A minibinder for a Sphingomonadaceae acyl-CoA thioesterase

Target, the acyl-CoA thioesterase: MNGHIFGGWILSQMDIAAGIAAGVRAKGPVATIAIDGMKFLRPILLGDLLSVYADVRRVGNTSLTIDVEVMVQRRGTMEEMVVTQGVFVFVAIGEDGRPRPVPKE

Starting binder: MKLKLDLVDEKGRRIFYIVQDANGRIIIALRADGVPEEVIREAAEKALEAMIKAPGKDVVIRFTLKPDGKLETEKEVEN

Computed backbone of the complex, before any changes:
């Protein structure tokens, strides 16, 4: 019946990875404002070893677009496979709690 | 700037890790077996804080997850 991991849990891990990527690039706090293009390609099973990858795709004036990909290695195999993909959009947050420009490099 | 963060249990066994690679990509590795998301989020927030406060430096952090669910930090910032 229930060997699958709840989809909210994986979304949370993806958001965490993307948030770090966005925050490092923005040199400060960020907030998630959109999740786009989610693809749940394969189930995630209890005991899987997950690798969550987050890359900055694009930096706008106050926003950051982060590609996120989840791969698993099934217990008992050496095979890795992509199970979930998504695009996360963040806004850089200033000291006043409002959007601020993302610093140039 | 690099990040290496390990979360371990009190026996020193790895629960998850977070790494920033040379290309700036963030990688989180963990087993799909029940570490509460709030623990992972707390560790990630502390890692980000450390990286922002130490621009241009490598950040190496180890957390131990205590039986009460709290993180005990041994934090190291390197040049």
């Amino acid at each position: 019946m229930n060997g699958h991991i709840f989809g909210g849990w994986i979304l949370s891990q993806m958001d965490i990875a993307a948030g770090i990527a966005a925050g490092v690039r923005a040199k400060g706090p960020v907030a998630t404002i959109a999740i786009d293009g989610m693809k749940f390609l394969r189930p995630i099973l209890l005991g899987d070893l997950l690798s969550v990858y987050a890359d900055v795709r694009r930096v706008g004036n106050t926003s950051l677009t982060i590609d996120v990909e989840v791969m698993v290695q099934r217990r008992g195999t050496m095979e890795e496979m992509v199970v979930t993909q998504g695009v996360f959009v963040f806004v850089a947050i200033g000291e006043d709690g409002r959007p601020r420009p993302v610093p140039k490099e | 700037m690099k990040l290496k963060l390990d979360l371990v249990d009190e026996k020193g066994r790895r629960i998850f890790y977070i790494v920033q690679d040379a290309n700036g990509r963030i990688i989180i590795a963990l087993r799909a077996d029940g570490v509460p998301e709030e623990v992972i989020r707390e560790a990630a927030e502390k890692a980000l804080e450390a990286m922002i406060k130490a621009p241009g430096k490598d950040v190496v952090i180890r957390f131990t997850l205590k039986p009460d669910g709290k993180l005990e930090t041994e934090k190291e910032v390197e040049n």

Every structure here, and every gain, loss or tie, is a computational estimate rather than a measurement.

1. Following I26V/I27R/L48V, the binder is predicted to bind more strongly than the starting design. On its third strand, V26 keeps the backbone hydrogen bond to target A54 and adds target A17 to its contacts with I20 and A21. R27 still rests on target Y53 and gains a hydrogen bond to S51, which isoleucine's side chain cannot make. On the binder's first helix, V48 adds target I20. The credit cannot be divided, and all three edits enter the running best.

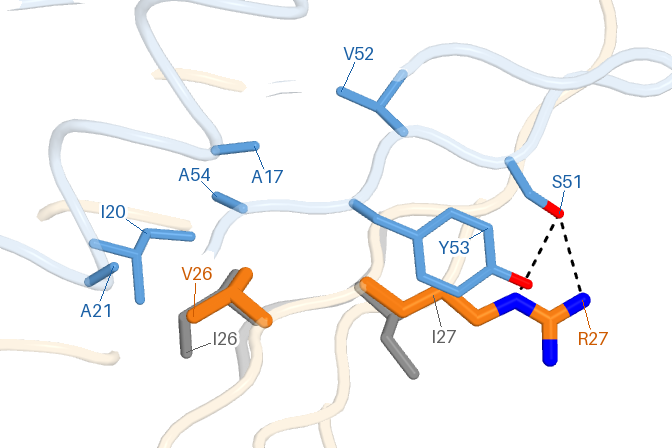
I26V/I27R beside target A17, I20, A21, S51, Y53 and A54, with old side chains gray, new ones orange and target residues blue. Dashes in these pictures mark polar contacts in a single prediction; the text counts only contacts that most of the models share.

2. After L30F/E37T/R41I/V48W, the binder is expected to bind far more loosely than the running best. F30, on the third strand, touches more of the target than leucine does, and helical T37 trades target S12 for W9 and Q13. I41 forfeits arginine's salt bridge to target D15 and hydrogen bond to S12, while W48 leaves target I20 for K27 and G28. The added bulk plausibly fails to repay the lost charge pair, and the edits are dropped.

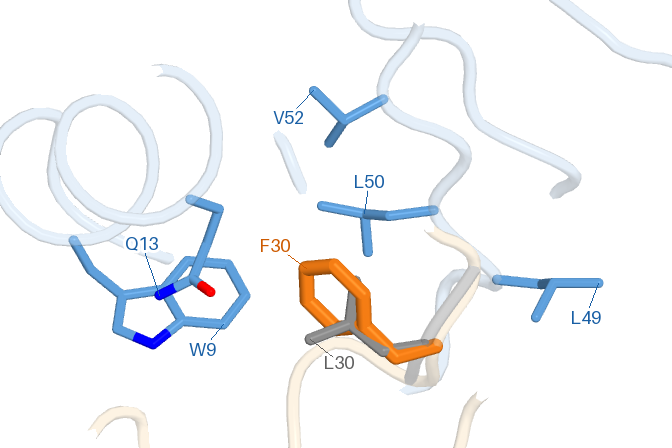
L30F near target W9, Q13, L50 and V52.

3. K2N/V26L/R31Y/I40E — predicted call: worse. L26 retains its backbone bond but exchanges contact with target A21 for A54. Y31, farther along the strand, loses the hydrogen bond to the backbone of target G47, and N2 has no stable contact. Helical E40 bonds to target Q13 but brings a charge against the nonpolar I16. That charge, or a poorer fit of leucine at 26, may be the cost. Nothing is kept.

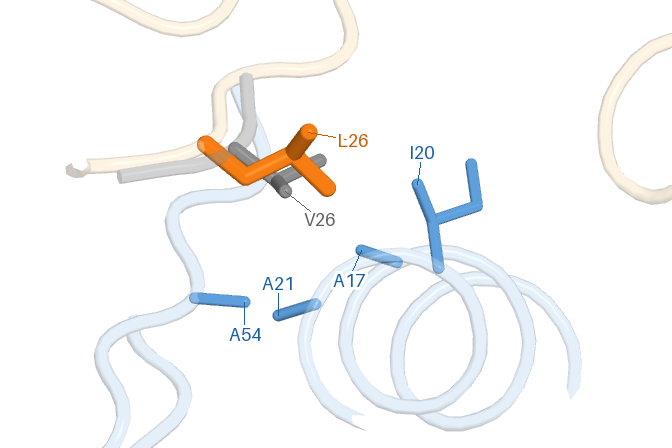
V26L among target A17, I20, A21 and A54.

4. Following V26N/A29V, the binder is predicted to bind much more weakly. N26 only grazes the target strand, losing both the backbone bond to A54 and the packing against A17, I20 and A21. V29 gains contact with target L49. The likelier culprit is asparagine, whose amide finds no side-chain partner among those nonpolar residues and which favors strands less than valine does. The running best stands.

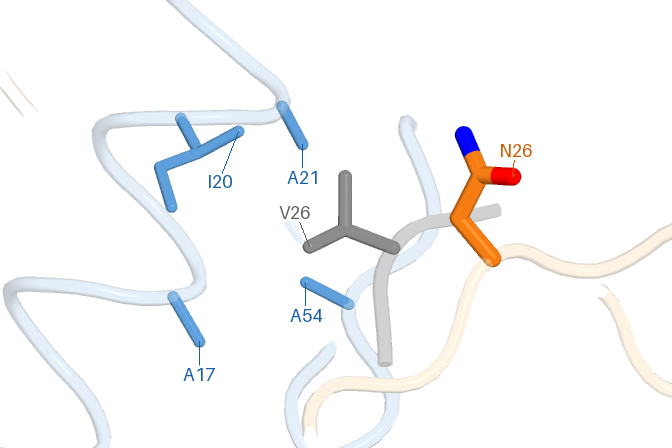
V26N with target A17, I20, A21 and A54.

5. After A29F/R31L/A32L/R41L, modelled binding is far looser. F29 and L31 both lie against target L49, and L32, in the loop after the strand, reaches target I5, W9, I44 and L50. In exchange, position 31 loses its bond to target G47, position 32 its backbone bond to D48, and position 41 its links to S12 and D15. Extra hydrophobic contact seems a poor substitute for this set of polar bonds, and the design is set aside.

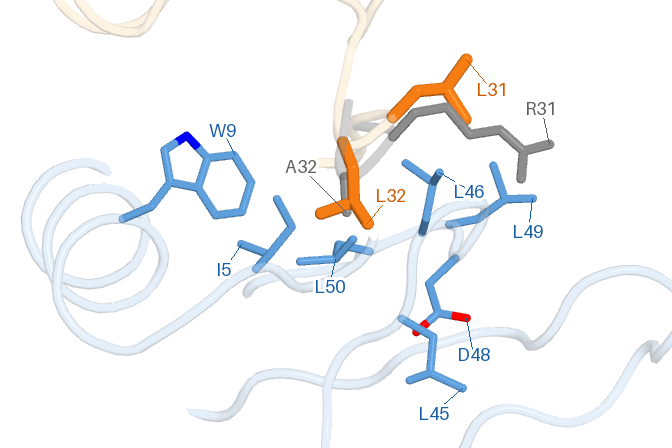
A32L/R31L near target I5, W9, D48, L49 and L50.

6. A32V/V48Y — predicted call: far worse. V32 preserves the backbone bond to target D48 and touches more of its surroundings. Y48 bonds to the backbone of target G28 but gives up I20 and V24. Along the same binder helix, I40 and A44 lose their packing and R41 its salt bridge, suggesting that the larger side chains unseat the helix. Neither edit is retained.

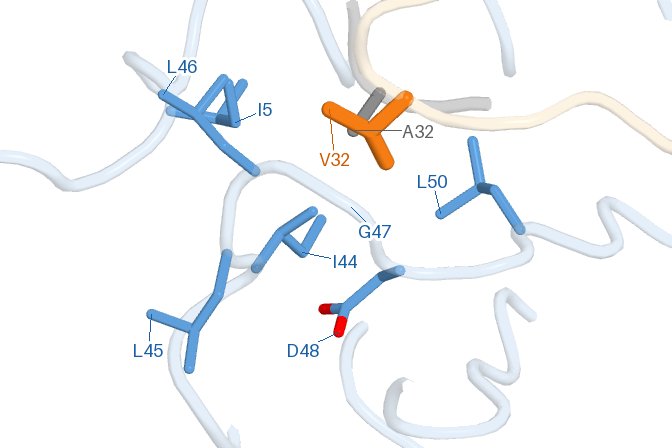
A32V beside target I5, L46, D48 and L50.

7. Following V26Y/I28S/A44M, the binder is predicted to bind much more weakly. It cannot be placed reliably, so only the old contacts offer clues. Binder V26, I28 and A44 all face the nonpolar stretch of target helix from I16 to A21. Tyrosine and methionine may crowd that surface while serine leaves a gap. The running best is unchanged.

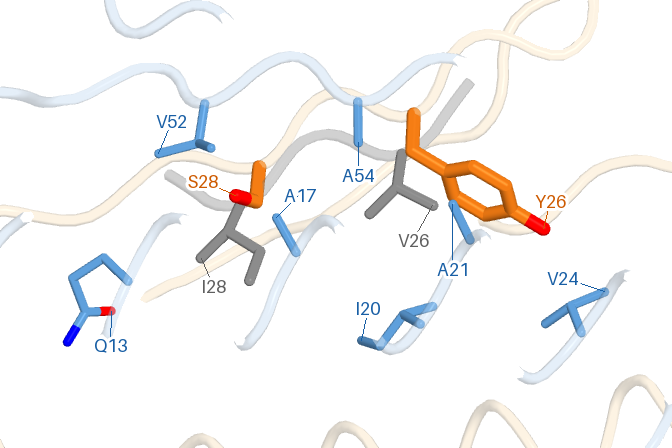
V26Y/I28S with target A17, I20, A21, V52 and A54.

8. After Q20M/A29V, the binder is expected to bind tighter. Glutamine on the binder's second strand hardly reaches the target, whereas the flexible, nonpolar M20 settles against target I20 and V24. V29 meets target L49, and binder R27 gains a hydrogen bond to target Y53. Since A29V also appears in design 4, that loss points more firmly to V26N. Both edits join the running best.

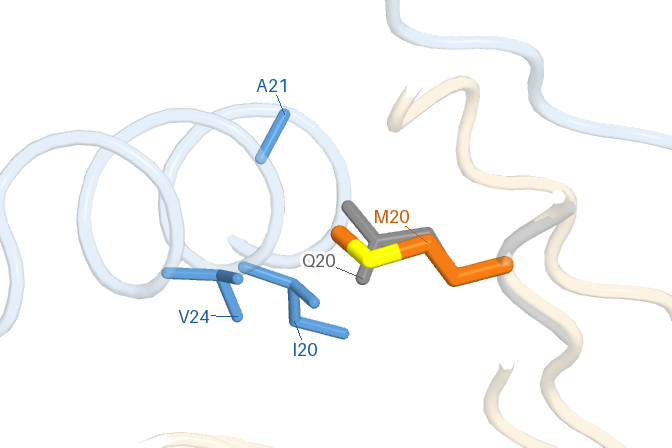
Q20M next to target I20, A21 and V24.

9. V26R/R41A/I52F — predicted call: far worse. No dependable arrangement of the complex emerges. Arginine puts a long, charged side chain where valine fits against target A17, I20 and A21, and A41 cannot pair with target D15. F52 enlarges a helical residue that touches target K27. Any of these could contribute, and all are discarded.

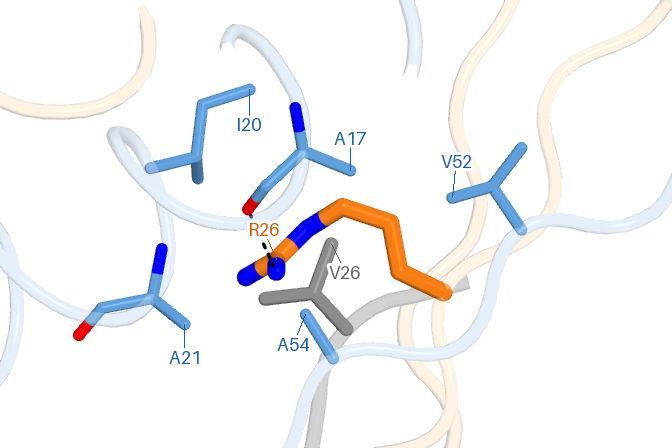
V26R with target A17, I20, A21 and A54.

10. Following R31H/E37Q, the binder is predicted to bind about as strongly as before. H31 stays against target L49, losing the bond to G47 but also removing a positive charge from near target R75, effects that may cancel. Q37 reproduces glutamate's hydrogen bond to target S12, which apparently needs no charge. The running best keeps R31 and E37.

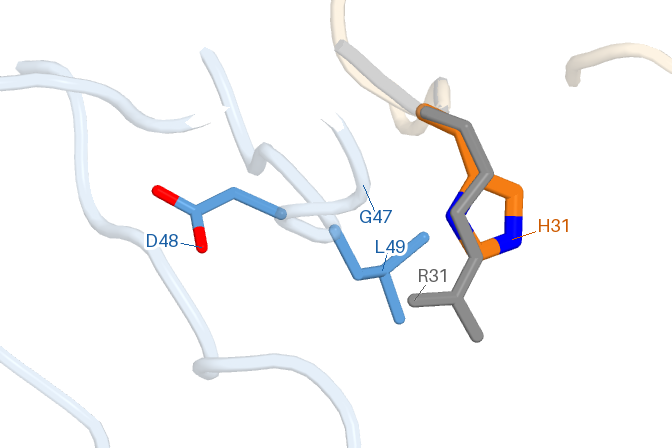
R31H beside target G47, D48 and L49.

11. After G24S/R27E/R31D, expected binding is essentially unchanged. S24, early in the third strand, stays marginal to the interface. E27 loses target S51 but, despite the reversed charge, still lies on Y53 and bonds to it. D31 gives up target G47 and most contact with L49, while ending the like-charge approach to R75. These two strand positions seem tolerant here, but the edits are not adopted.

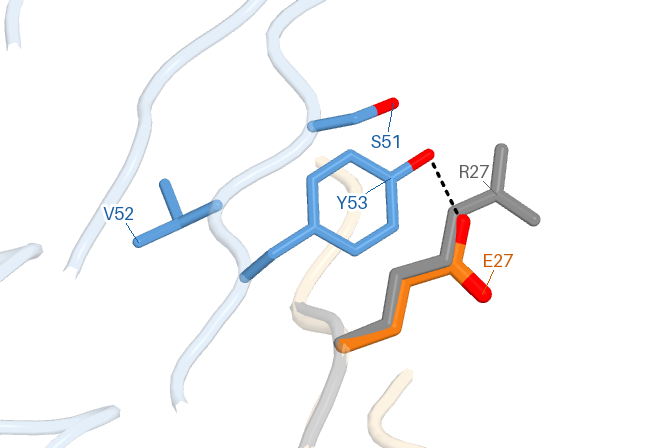
R27E near target S51, V52 and Y53.

12. M1Y/D33N/E37D/I52V — predicted call: no real difference. Binder positions 1 and 33 have little or no contact either way. The shorter D37 still bonds to target S12 and adds Q13, and the binder's V52 touches target K27 just as isoleucine does. Conserved contacts probably explain the tie, and the running best stays.

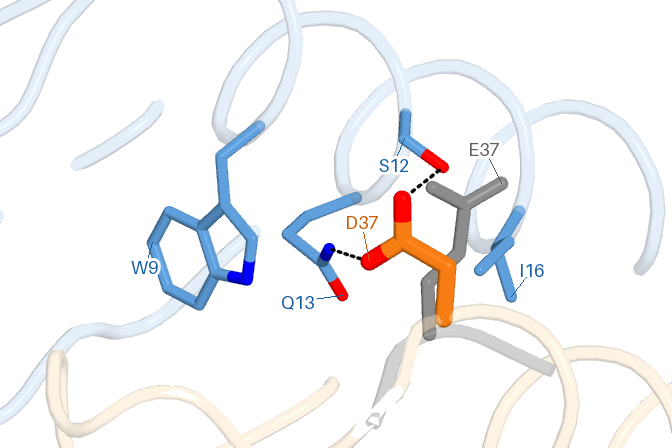
E37D beside target W9, S12, Q13 and I16.

13. Following V26F/L30G/R31A/E37N, the binder is predicted to bind far more weakly. F26 shifts from target A17 toward V24, and binder M20 loses its hold on target I20 and V24, perhaps displaced by the ring. G30 keeps the backbone bond to target L50 but has no side chain to cover W9 and Q13. A31 retains little contact, while N37 still bonds to target S12. Disturbed packing at 26 and 30 is the likelier cause, and nothing carries forward.

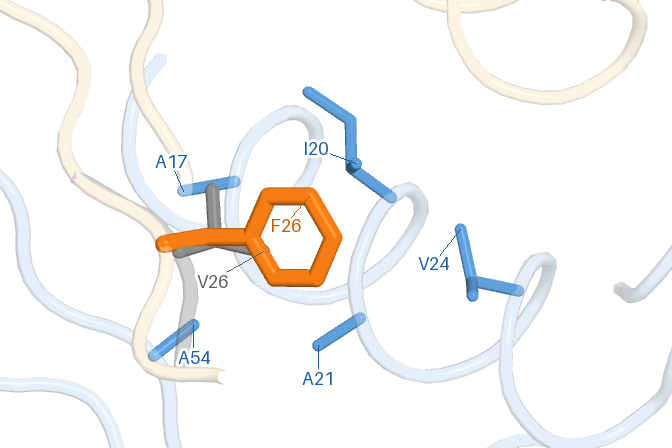
V26F among target A17, I20, A21, V24 and A54.

14. After F16M/I28M/I40T/K75I, modelled binding is tighter. M28 keeps the backbone bond to target V52 and the contact with A17, trading I16 for Q13 and added packing on V52. T40 still touches target I16, and its hydroxyl bonds to Q13. The backbone of binder V35 now bonds to target W9 and Q13, and binder R27 forms a salt bridge with target E80. M16 and I75 make no lasting contact, so the gain may come from the closer fit around target Q13, although no edit is isolated. All four enter the running best.

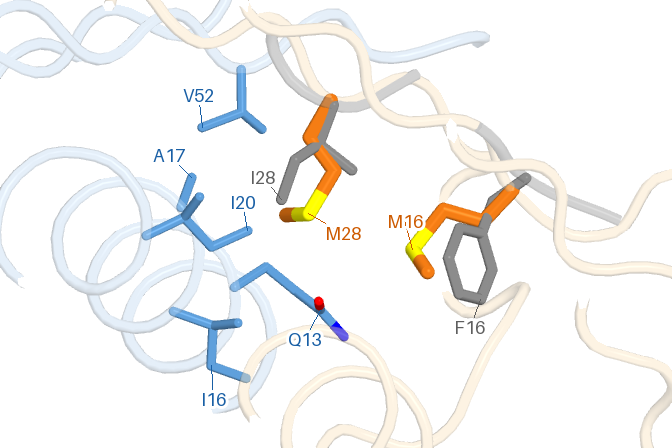
I28M/F16M with target Q13, I16, A17, I20 and V52.

15. R27Q/I52Q — predicted call: worse. Q27 preserves the hydrogen bonds to target S51 and Y53 but, being neutral, loses the salt bridge to E80. Q52 leaves target K27 and G28 for V24 and the backbone of G23, and binder M20 and V48 each shed a contact. Glutamate is tolerated at 27 in design 11, before the E80 bridge forms, so the loss may reflect either that newer bridge or the shift at 52. Both edits are dropped.

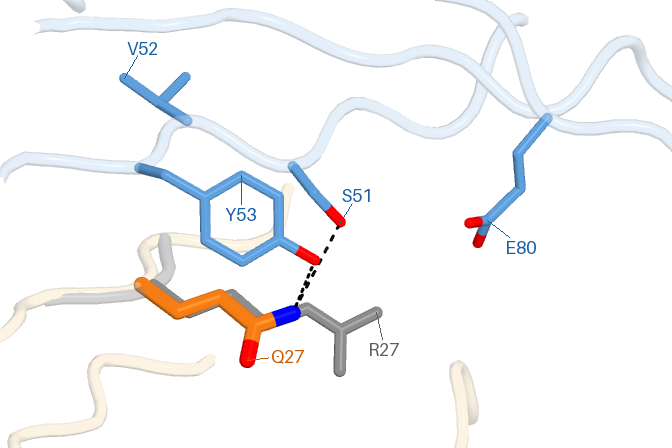
R27Q near target S51, Y53 and E80.

16. Following R27N/L30A/E37D/M51E, the binder is predicted to bind much more weakly. N27 still touches target Y53 but loses its hydrogen bonds and salt bridge. A30 uncovers target W9 and Q13, and the bonds from binder V35 and T40 to that patch vanish. Helical E51 sets a charge against target V24. D37, tolerated in design 12, is the least suspect, and as with glycine, too small a residue at 30 may loosen its neighborhood. The running best holds.

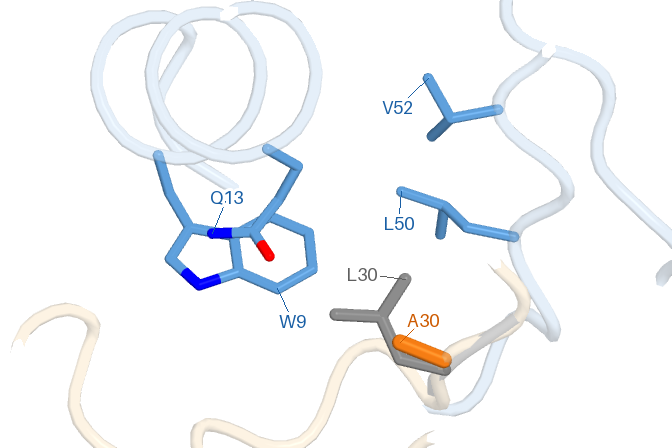
L30A beside target W9, Q13, L50 and V52.

17. After I18F/R31N/E37K, the binder is expected to bind more loosely. F18, on the second strand, touches target I20 as isoleucine does, and N31 loses target G47 and most contact with L49. K37 remains against target S12 without the hydrogen bond that glutamate, glutamine, aspartate and asparagine all make, suggesting a preference for an acceptor. Binder R27 also loses target E80, for no evident reason. The edits are not kept.

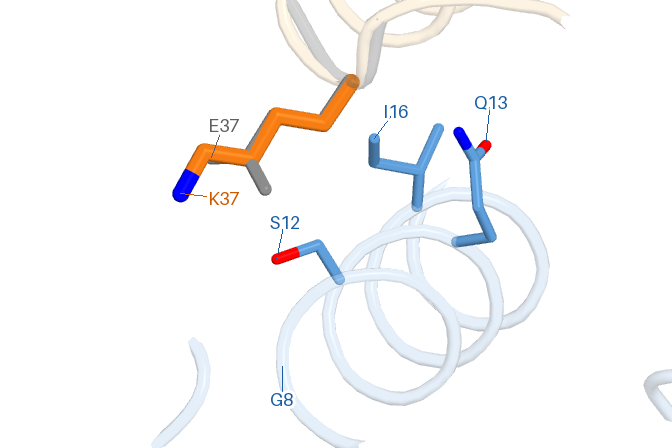
E37K near target G8, S12, Q13 and I16.

18. M28V/R41I/V48A/M51I — predicted call: far worse. V28 keeps its backbone bond but packs against target A17 alone, and A48 retreats from target I20 and G23, only brushing V24. I41 gives up the salt bridge to target D15, while I51 maintains contact with V24. Underfilled sites and the missing charge pair probably act together, and the running best remains.

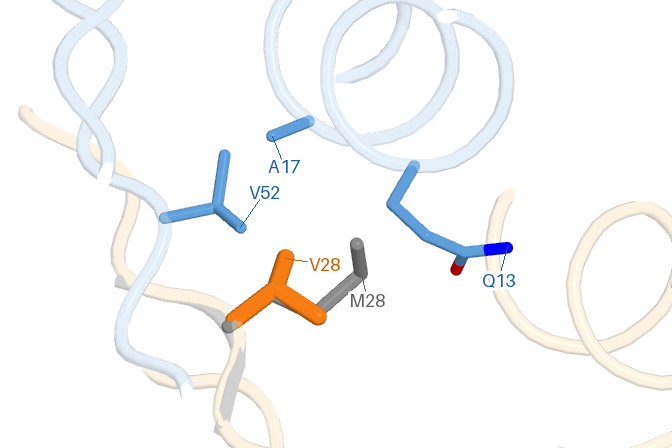
M28V with target Q13, A17 and V52.

The best overall is design 14, predicted to bind far more strongly than the start. It carries F16M/Q20M/I26V/I27R/I28M/A29V/I40T/L48V/K75I.

Final binder: MKLKLDLVDEKGRRIMYIVMDANGRVRMVLRADGVPEEVTREAAEKAVEAMIKAPGKDVVIRFTLKPDGKLETEIEVEN

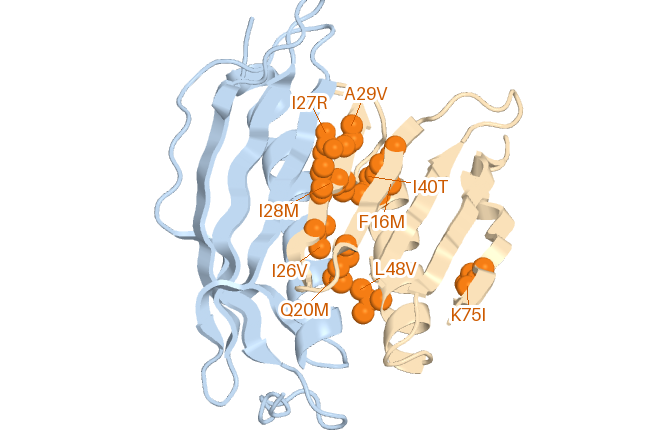
The whole final complex, with the target pale blue, the binder pale orange and side chains that differ from the start as orange spheres.

The predictions favor a binder that pairs its third strand with the target's, through backbone bonds from positions 26, 28, 30 and 32 to target A54, V52, L50 and D48. Position 26 suits a compact, branched hydrophobe such as valine, position 28 methionine, position 30 leucine and position 32 alanine. On the strand's other face, the favored design has arginine at 27 for target S51, Y53 and E80, and valine at 29 for L49. Position 31 is more forgiving.

Against the target helix, the predictions favor methionine at 20 and valine at 48 to cover target I20 and V24, with nonpolar residues at 18, 44, 51 and 52. Polar partners complete the fit: a hydrogen-bond acceptor at 37 for target S12, threonine at 40 for Q13, and arginine at 41 for D15.

They disfavor polar or bulky residues at 26, smaller ones at 28, glycine, alanine or phenylalanine at 30, larger ones at 32, aromatics or alanine at 48, and nonpolar replacements for R41. Because the edits come in groups, these preferences are inferred from recurring patterns rather than established one residue at a time.